A minibinder against glycine cleavage system H protein

The target was glycine cleavage system H protein from Gemmatimonadales.

Target sequence: MCGSRSRRAPPPLDFGPVSVYSPPRTIFPGARVSNVPADLLYTTDHEYVMKTSDPAIVQVGITDYAQGELGDVVFVNLPTKGDKFGAHAVFGTIEAVKAVSELYSPLAGEVIEVNGALDANPAAVNTDPYGEGYLVKIRVTDAGEMGSLLSAEAYKKHIGE

Starting binder: SRLGPGESREEIAERIEEELDRFRARLKNLIDIYIREMRDIYERFRRGEFRSPEEARREMEEAHEFFRYFLRALVERFEKKLERIL

Predicted complex (target, then binder):
Amino acid sequence: MCGSRSRRAPPPLDFGPVSVYSPPRTIFPGARVSNVPADLLYTTDHEYVMKTSDPAIVQVGITDYAQGELGDVVFVNLPTKGDKFGAHAVFGTIEAVKAVSELYSPLAGEVIEVNGALDANPAAVNTDPYGEGYLVKIRVTDAGEMGSLLSAEAYKKHIGE
Amino acid sequence: SRLGPGESREEIAERIEEELDRFRARLKNLIDIYIREMRDIYERFRRGEFRSPEEARREMEEAHEFFRYFLRALVERFEKKLERIL
Repeated sequence: MCGSRSRRAPPPLDFGPVSVYSPPRTIFPGARVSNVPADLLYTTDHEYVMKTSDPAIVQVGITDYAQGELGDVVFVNLPTKGDKFGAHAVFGTIEAVKAVSELYSPLAGEVIEVNGALDANPAAVNTDPYGEGYLVKIRVTDAGEMGSLLSAEAYKKHIGE
Repeated sequence: SRLGPGESREEIAERIEEELDRFRARLKNLIDIYIREMRDIYERFRRGEFRSPEEARREMEEAHEFFRYFLRALVERFEKKLERIL
């Protein structure tokens, strides 16, 4: 499973596919510990799953850690309401100043809501990833598959925090 | 879907106006990102945080390349959205 990809060489005359900006990997002095809410579930690809009052419906977005690694988000490319995805299927992309990343569905299901605000305000992914910056809501095919997702503690271990 | 037959000129005009507002907002966001990046490079240069002026110029060129790329992408997406309305 491929997360964001880093590159430093600028394209001289080729305006082909998206150039992936290669960010410095140096941790700045005073780097913050990312916010990992205890009541969410996570993937190794830095998506979160937030349960709703309807047990068949979950909210999906990227973690505070992932938005920090991407930098300022410029485009969010999301699916259409009604689209169906298997677990780990690519459902969209995020294009940011530091990287371009694919978005992987944490669970098999159907998209029932797309966050339309992100077209005009992709920065919400940076400023409020767990709230206004959410990506989609999906109706899950099998809610029992949530048991395969990471707890907040397992996710913190995954990102070295 | 916005492709229903019998859509009035007023309904089409409203959809175009919405896309213009979204384009303006996206363009503003892109410009703000670019200016913030350029200011960061300038401030770091003033503080002596680069080993040479060439290092600072390299980072500026990367910022220019990102700005040019995303500006082109933004215009292309806007054109496609307008084509679907008209």

None of these binders was made or assayed; all structures and binding effects are predictions.

Candidate 1. N29L replaced Asn29, a first-helix residue that grazed the target's Val73, Val74, Pro122 and Ala123. Basically, the swap pushed predicted binding downward. The binder shifted, and leucine only brushed Val73 and Pro122, suggesting that hydrophobicity alone was not enough here.

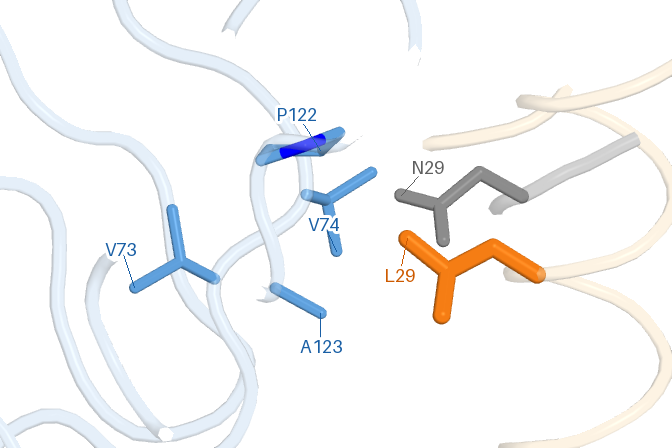
N29L beside target Val73, Val74, Pro122 and Ala123, with the old side chain gray, the new one orange and target residues blue. These views use one predicted model apiece and draw its polar contacts as dashes; a bond that most other predictions lack is treated as absent in the text.

Candidate 2. A25G and F70E changed Ala25, which rested against target Ala120, and the second helix's Phe70, which lay across target Val74, Phe75 and Glu95. According to the structural model, the pair sharply decreased binding. No reliable complex emerged. Glycine may have loosened the helix, or glutamate clashed with a largely nonpolar patch.

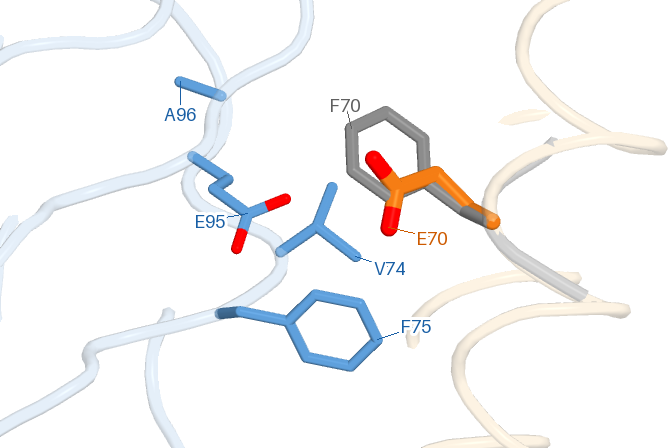
F70E, overlaid on the earlier pose, with target Val74, Phe75, Glu95 and Ala96.

Candidate 3. N29Y changed the same lightly engaged Asn29. Bearing this substitution, the binder was predicted to bind much more strongly, and it became the parent sequence. Tyrosine leaned on target Val73 and Ala123 and hydrogen-bonded to the Val73 backbone, while the binder's Arg26 gained a bond to the target's Val74 backbone. A long ring with a polar tip probably supplied what leucine could not.

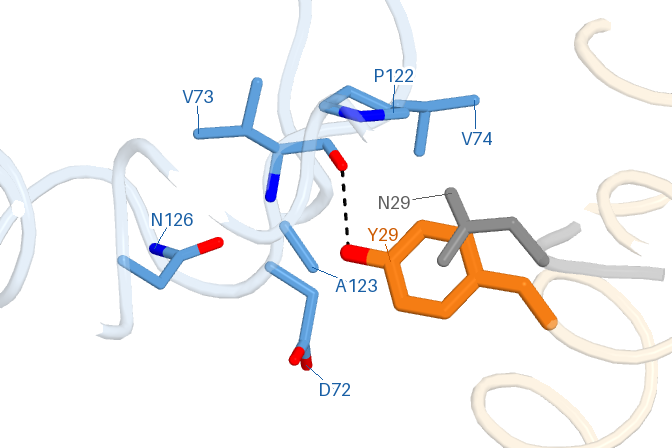
N29Y among target Asp72, Val73, Val74, Pro122, Ala123 and Asn126.

Candidate 4. L74A shortened the binder's Leu74, which sat against Phe75 on a target strand. The swap pushed computed binding downward. Alanine scarcely reached the ring, and the lost hydrophobic contact apparently outweighed a new salt bridge from binder Arg26 to target Asp119.

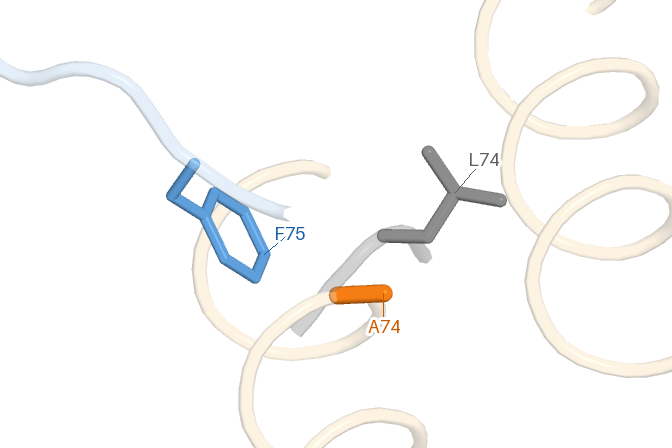
L74A next to target Phe75.

Candidate 5. F66I replaced the second helix's Phe66, which only skimmed Val97 in a target loop. In the model, it increased binding, and the swap joined the parent sequence. Both Ile66 and the binder's Phe70 now nestled against Val97. Perhaps the smaller side chain let Phe70 settle more fully.

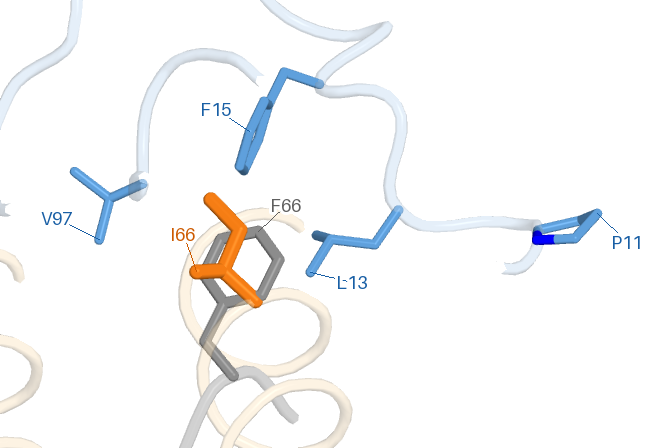
F66I with target Pro11, Leu13, Phe15 and Val97.

Candidate 6. F70S removed the binder ring that now contacted target Leu13, Val74, Phe75, Glu95, Ala96 and Val97. With serine there, the binder was predicted to bind far less strongly. Serine made only glancing contact with Val74 and Phe75, and binder Arg77 lost a salt bridge to target Glu95. A small polar group presumably left the patch uncovered.

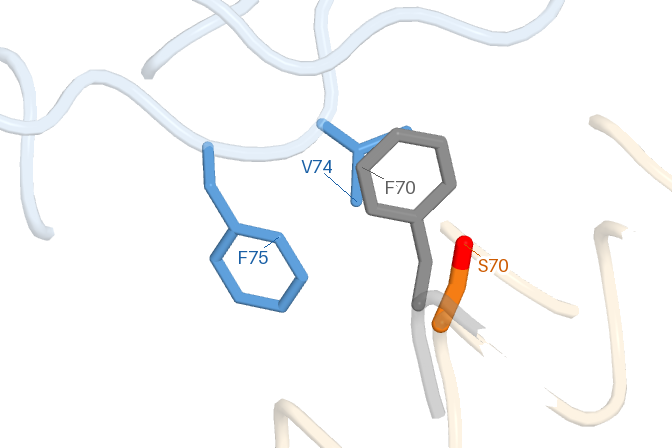
F70S with target Val74 and Phe75, the old binder overlaid on the new pose.

Candidate 7. F70R put arginine in place of that same broadly engaged ring. Basically, it drove predicted binding steeply downward. The binder had no dependable placement on the target. Length evidently could not stand in for a flat nonpolar face, and burying a charge would be costly.

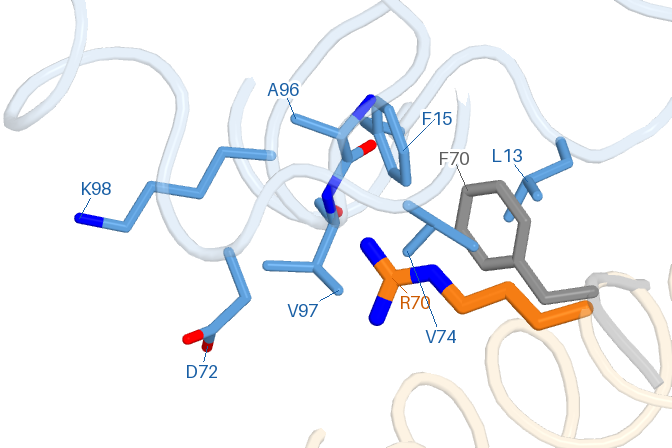
F70R, overlaid on the earlier pose, near target Leu13, Val74, Ala96, Val97 and Lys98.

Candidate 8. A73D and K81Q altered two second-helix residues: Ala73, against target Phe75, and Lys81, salt-bridged to target Asp119. According to the model, together they decreased binding. Asp73 still met Phe75 but brought a negative charge close to target Glu95, while Gln81 held no lasting contact. The repulsion, the missing bridge or both could have been responsible.

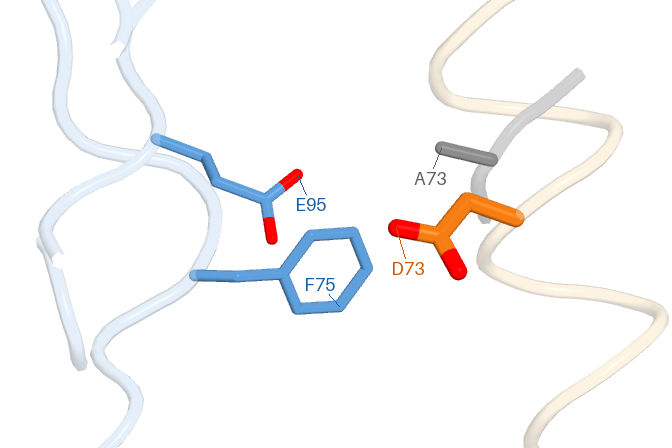
A73D beside target Phe75 and Glu95.

Candidate 9. E65K reversed the charge of the binder's Glu65, which had no persistent contact with the target. Carrying it, the binder bound with essentially unchanged predicted strength, so the parent sequence stayed. Lysine found no partner either, as might be expected at the edge of an interface.

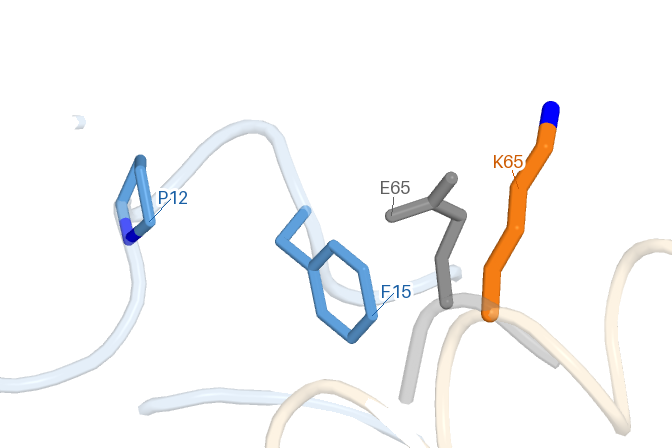
E65K near target Pro12 and Phe15.

Candidate 10. I33M and F70L changed the first helix's Ile33, which lay against target Asp72, and Phe70, on the patch around target Val74 and Val97. The pair sent computed binding sharply downward. No trustworthy arrangement remained to inspect, and this candidate alone could not separate the swaps.

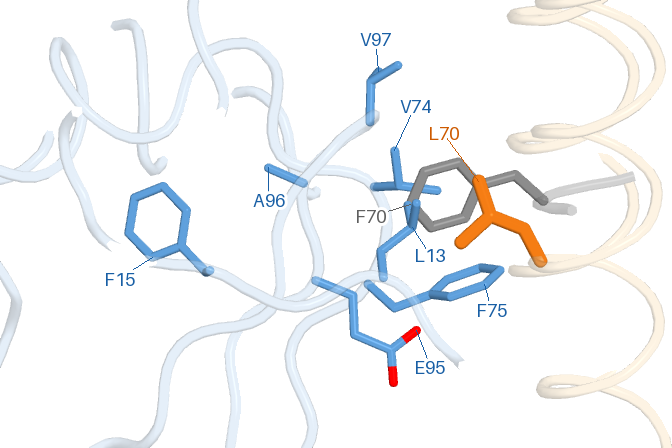
F70L with target Leu13, Val74, Phe75, Glu95, Ala96 and Val97.

Candidate 11. F70L was then applied alone to the same ring. In the structural model, it greatly decreased binding. The binder shifted; leucine kept target Val74 and Phe75 but missed the rest of the patch, and binder Ile66 came off target Val97. The site seemed to need aromatic breadth as well as hydrophobicity. This swap could account for the previous result, leaving the effect of I33M unknown.

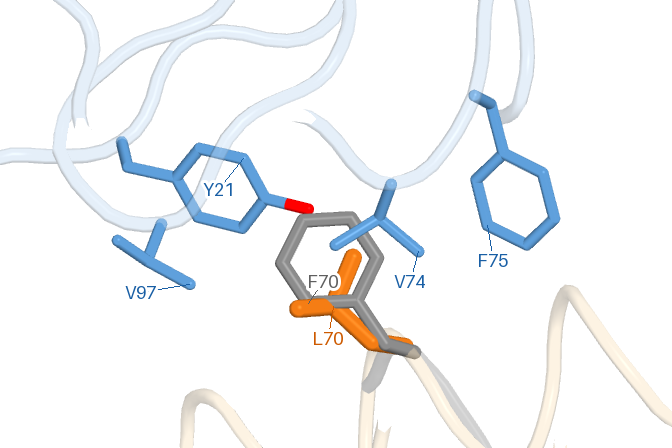
F70L with target Tyr21, Val74, Phe75 and Val97, the old binder overlaid on the new pose.

Candidate 12. R22I and R26N replaced two first-helix arginines. Arg22 had no stable partner, whereas Arg26 hydrogen-bonded to the backbones of target Val74 and Asp119 and touched Phe75, Ala120 and Pro122. Bearing both substitutions, the binder was predicted to bind more strongly, and it became the parent sequence. Ile22 settled against Asp119 and Ala120, and Asn26 kept only the Asp119 backbone bond. New packing, or shorter side chains with less flexibility to lose, may have helped, but neither swap was tried alone.

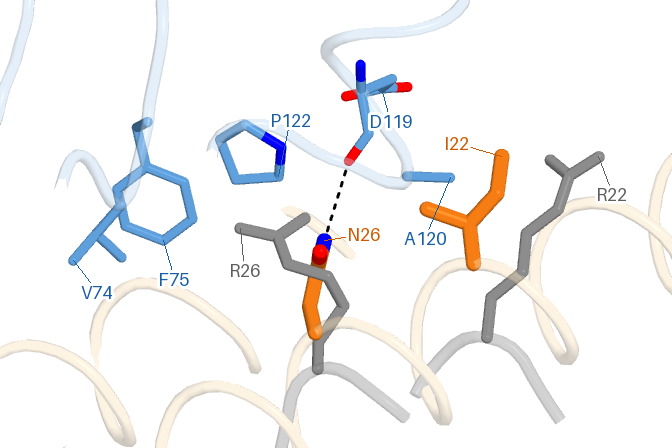
R26N and R22I with target Val74, Phe75, Asp119, Ala120 and Pro122.

Candidate 13. Y69F removed the hydroxyl from the binder's Tyr69, which rested on Pro10 in a target loop. Basically, it moved predicted binding nowhere, and the swap was left behind. Phenylalanine lay against target Arg7 instead, suggesting that neither the hydroxyl nor that particular loop contact mattered much.

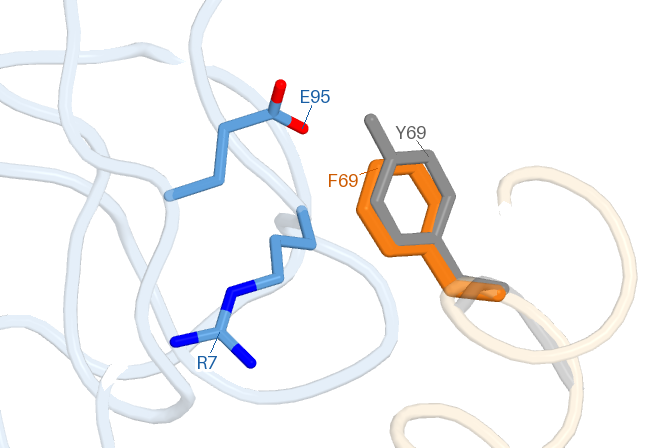
Y69F with target Arg7 and Glu95, the old binder overlaid on the new pose.

Candidate 14. Y69F was combined with R77Y. Besides Tyr69 on target Pro10, this changed the binder's Arg77, which lay along target Phe75 and hydrogen-bonded to target Asn77. According to the model, the pair decreased binding severely. Phe69 stayed on Pro10, while Tyr77 touched Phe75 and traded the Asn77 bond for one to Asp119. Since Y69F alone was neutral, R77Y was the likely cause, perhaps through losing that bond or a positive charge near the target's acidic residues.

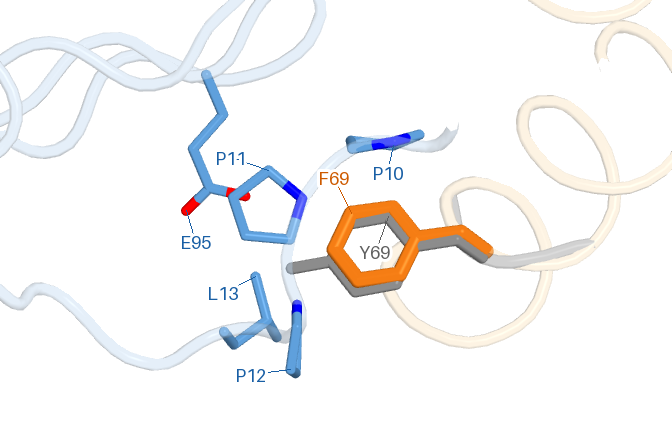
Y69F with target Pro10, Pro11, Pro12, Leu13 and Glu95.

Candidate 15. E65S shortened the binder's Glu65, which now just brushed target Pro12. With serine in place, the binder's predicted affinity was about the same, and the parent sequence was kept. Serine made no sustained contact, again suggesting a peripheral position.

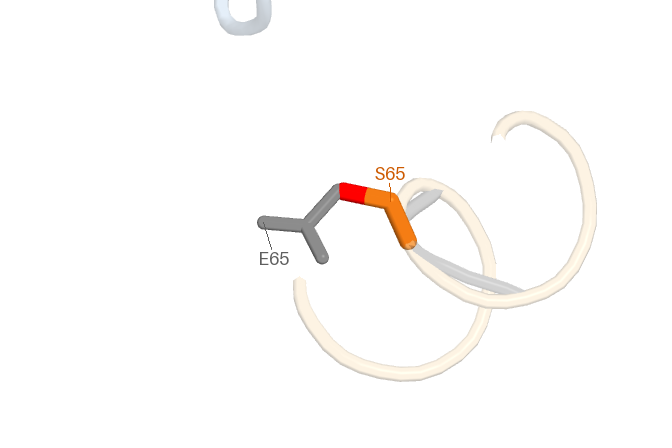
E65S, with the old binder overlaid on the new pose and no target residue close enough to draw.

Candidate 16. I66L rearranged the branching of the binder's Ile66, which in this parent sequence only grazed target Val97. The swap left computed binding about level and was not adopted. Leucine made fuller contact with Val97 without benefit, so the earlier gain here may have owed more to removing the bulky ring.

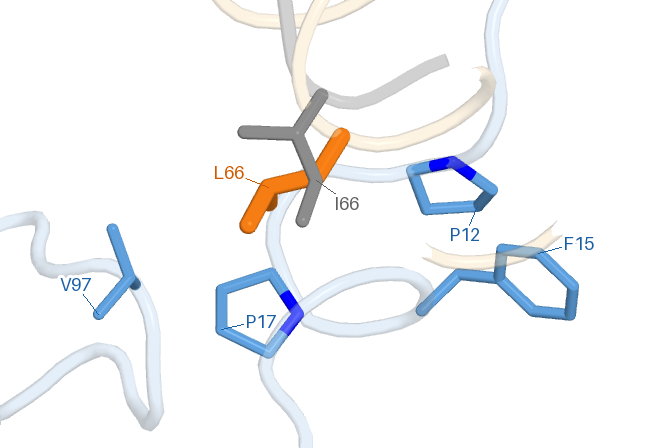
I66L with target Pro12, Phe15, Pro17 and Val97.

The best design was candidate 12, carrying R22I, R26N, N29Y and F66I. It had a confidently modelled interface and was predicted to bind far better than the starting binder.

Final binder: SRLGPGESREEIAERIEEELDIFRANLKYLIDIYIREMRDIYERFRRGEFRSPEEARREMEEAHEIFRYFLRALVERFEKKLERIL

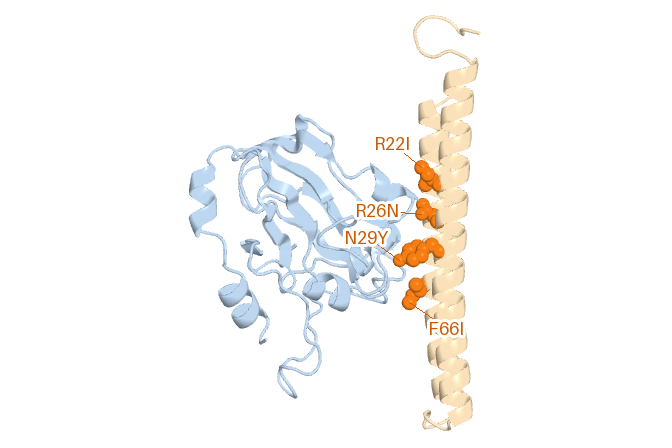
The final complex, with the target pale blue, the binder pale orange and side chains that differ from the start as orange spheres.

On the binder's second helix, the predictions favored Phe70 spread across target Val74, Phe75 and Glu95 through Val97; small, charged and aliphatic replacements all fared much worse. They also favored Leu74 and Arg77 against target Phe75, with the arginine bonded to target Asn77, and isoleucine or leucine at binder position 66.

On the first helix, they favored Tyr29 reaching the target's Val73 backbone, and Ile22 together with Asn26 beside target Asp119 and Ala120. The binder's Arg36 and Lys81 formed salt bridges with target Asp72 and Asp119, respectively, though neither was tested alone. Binder position 65 tolerated both swaps, and position 69 accepted either aromatic ring tried. Beyond protecting Phe70, the predictions argued against leucine at 29, alanine at 74, probably tyrosine at 77, and an acid at 73 combined with the loss of Lys81.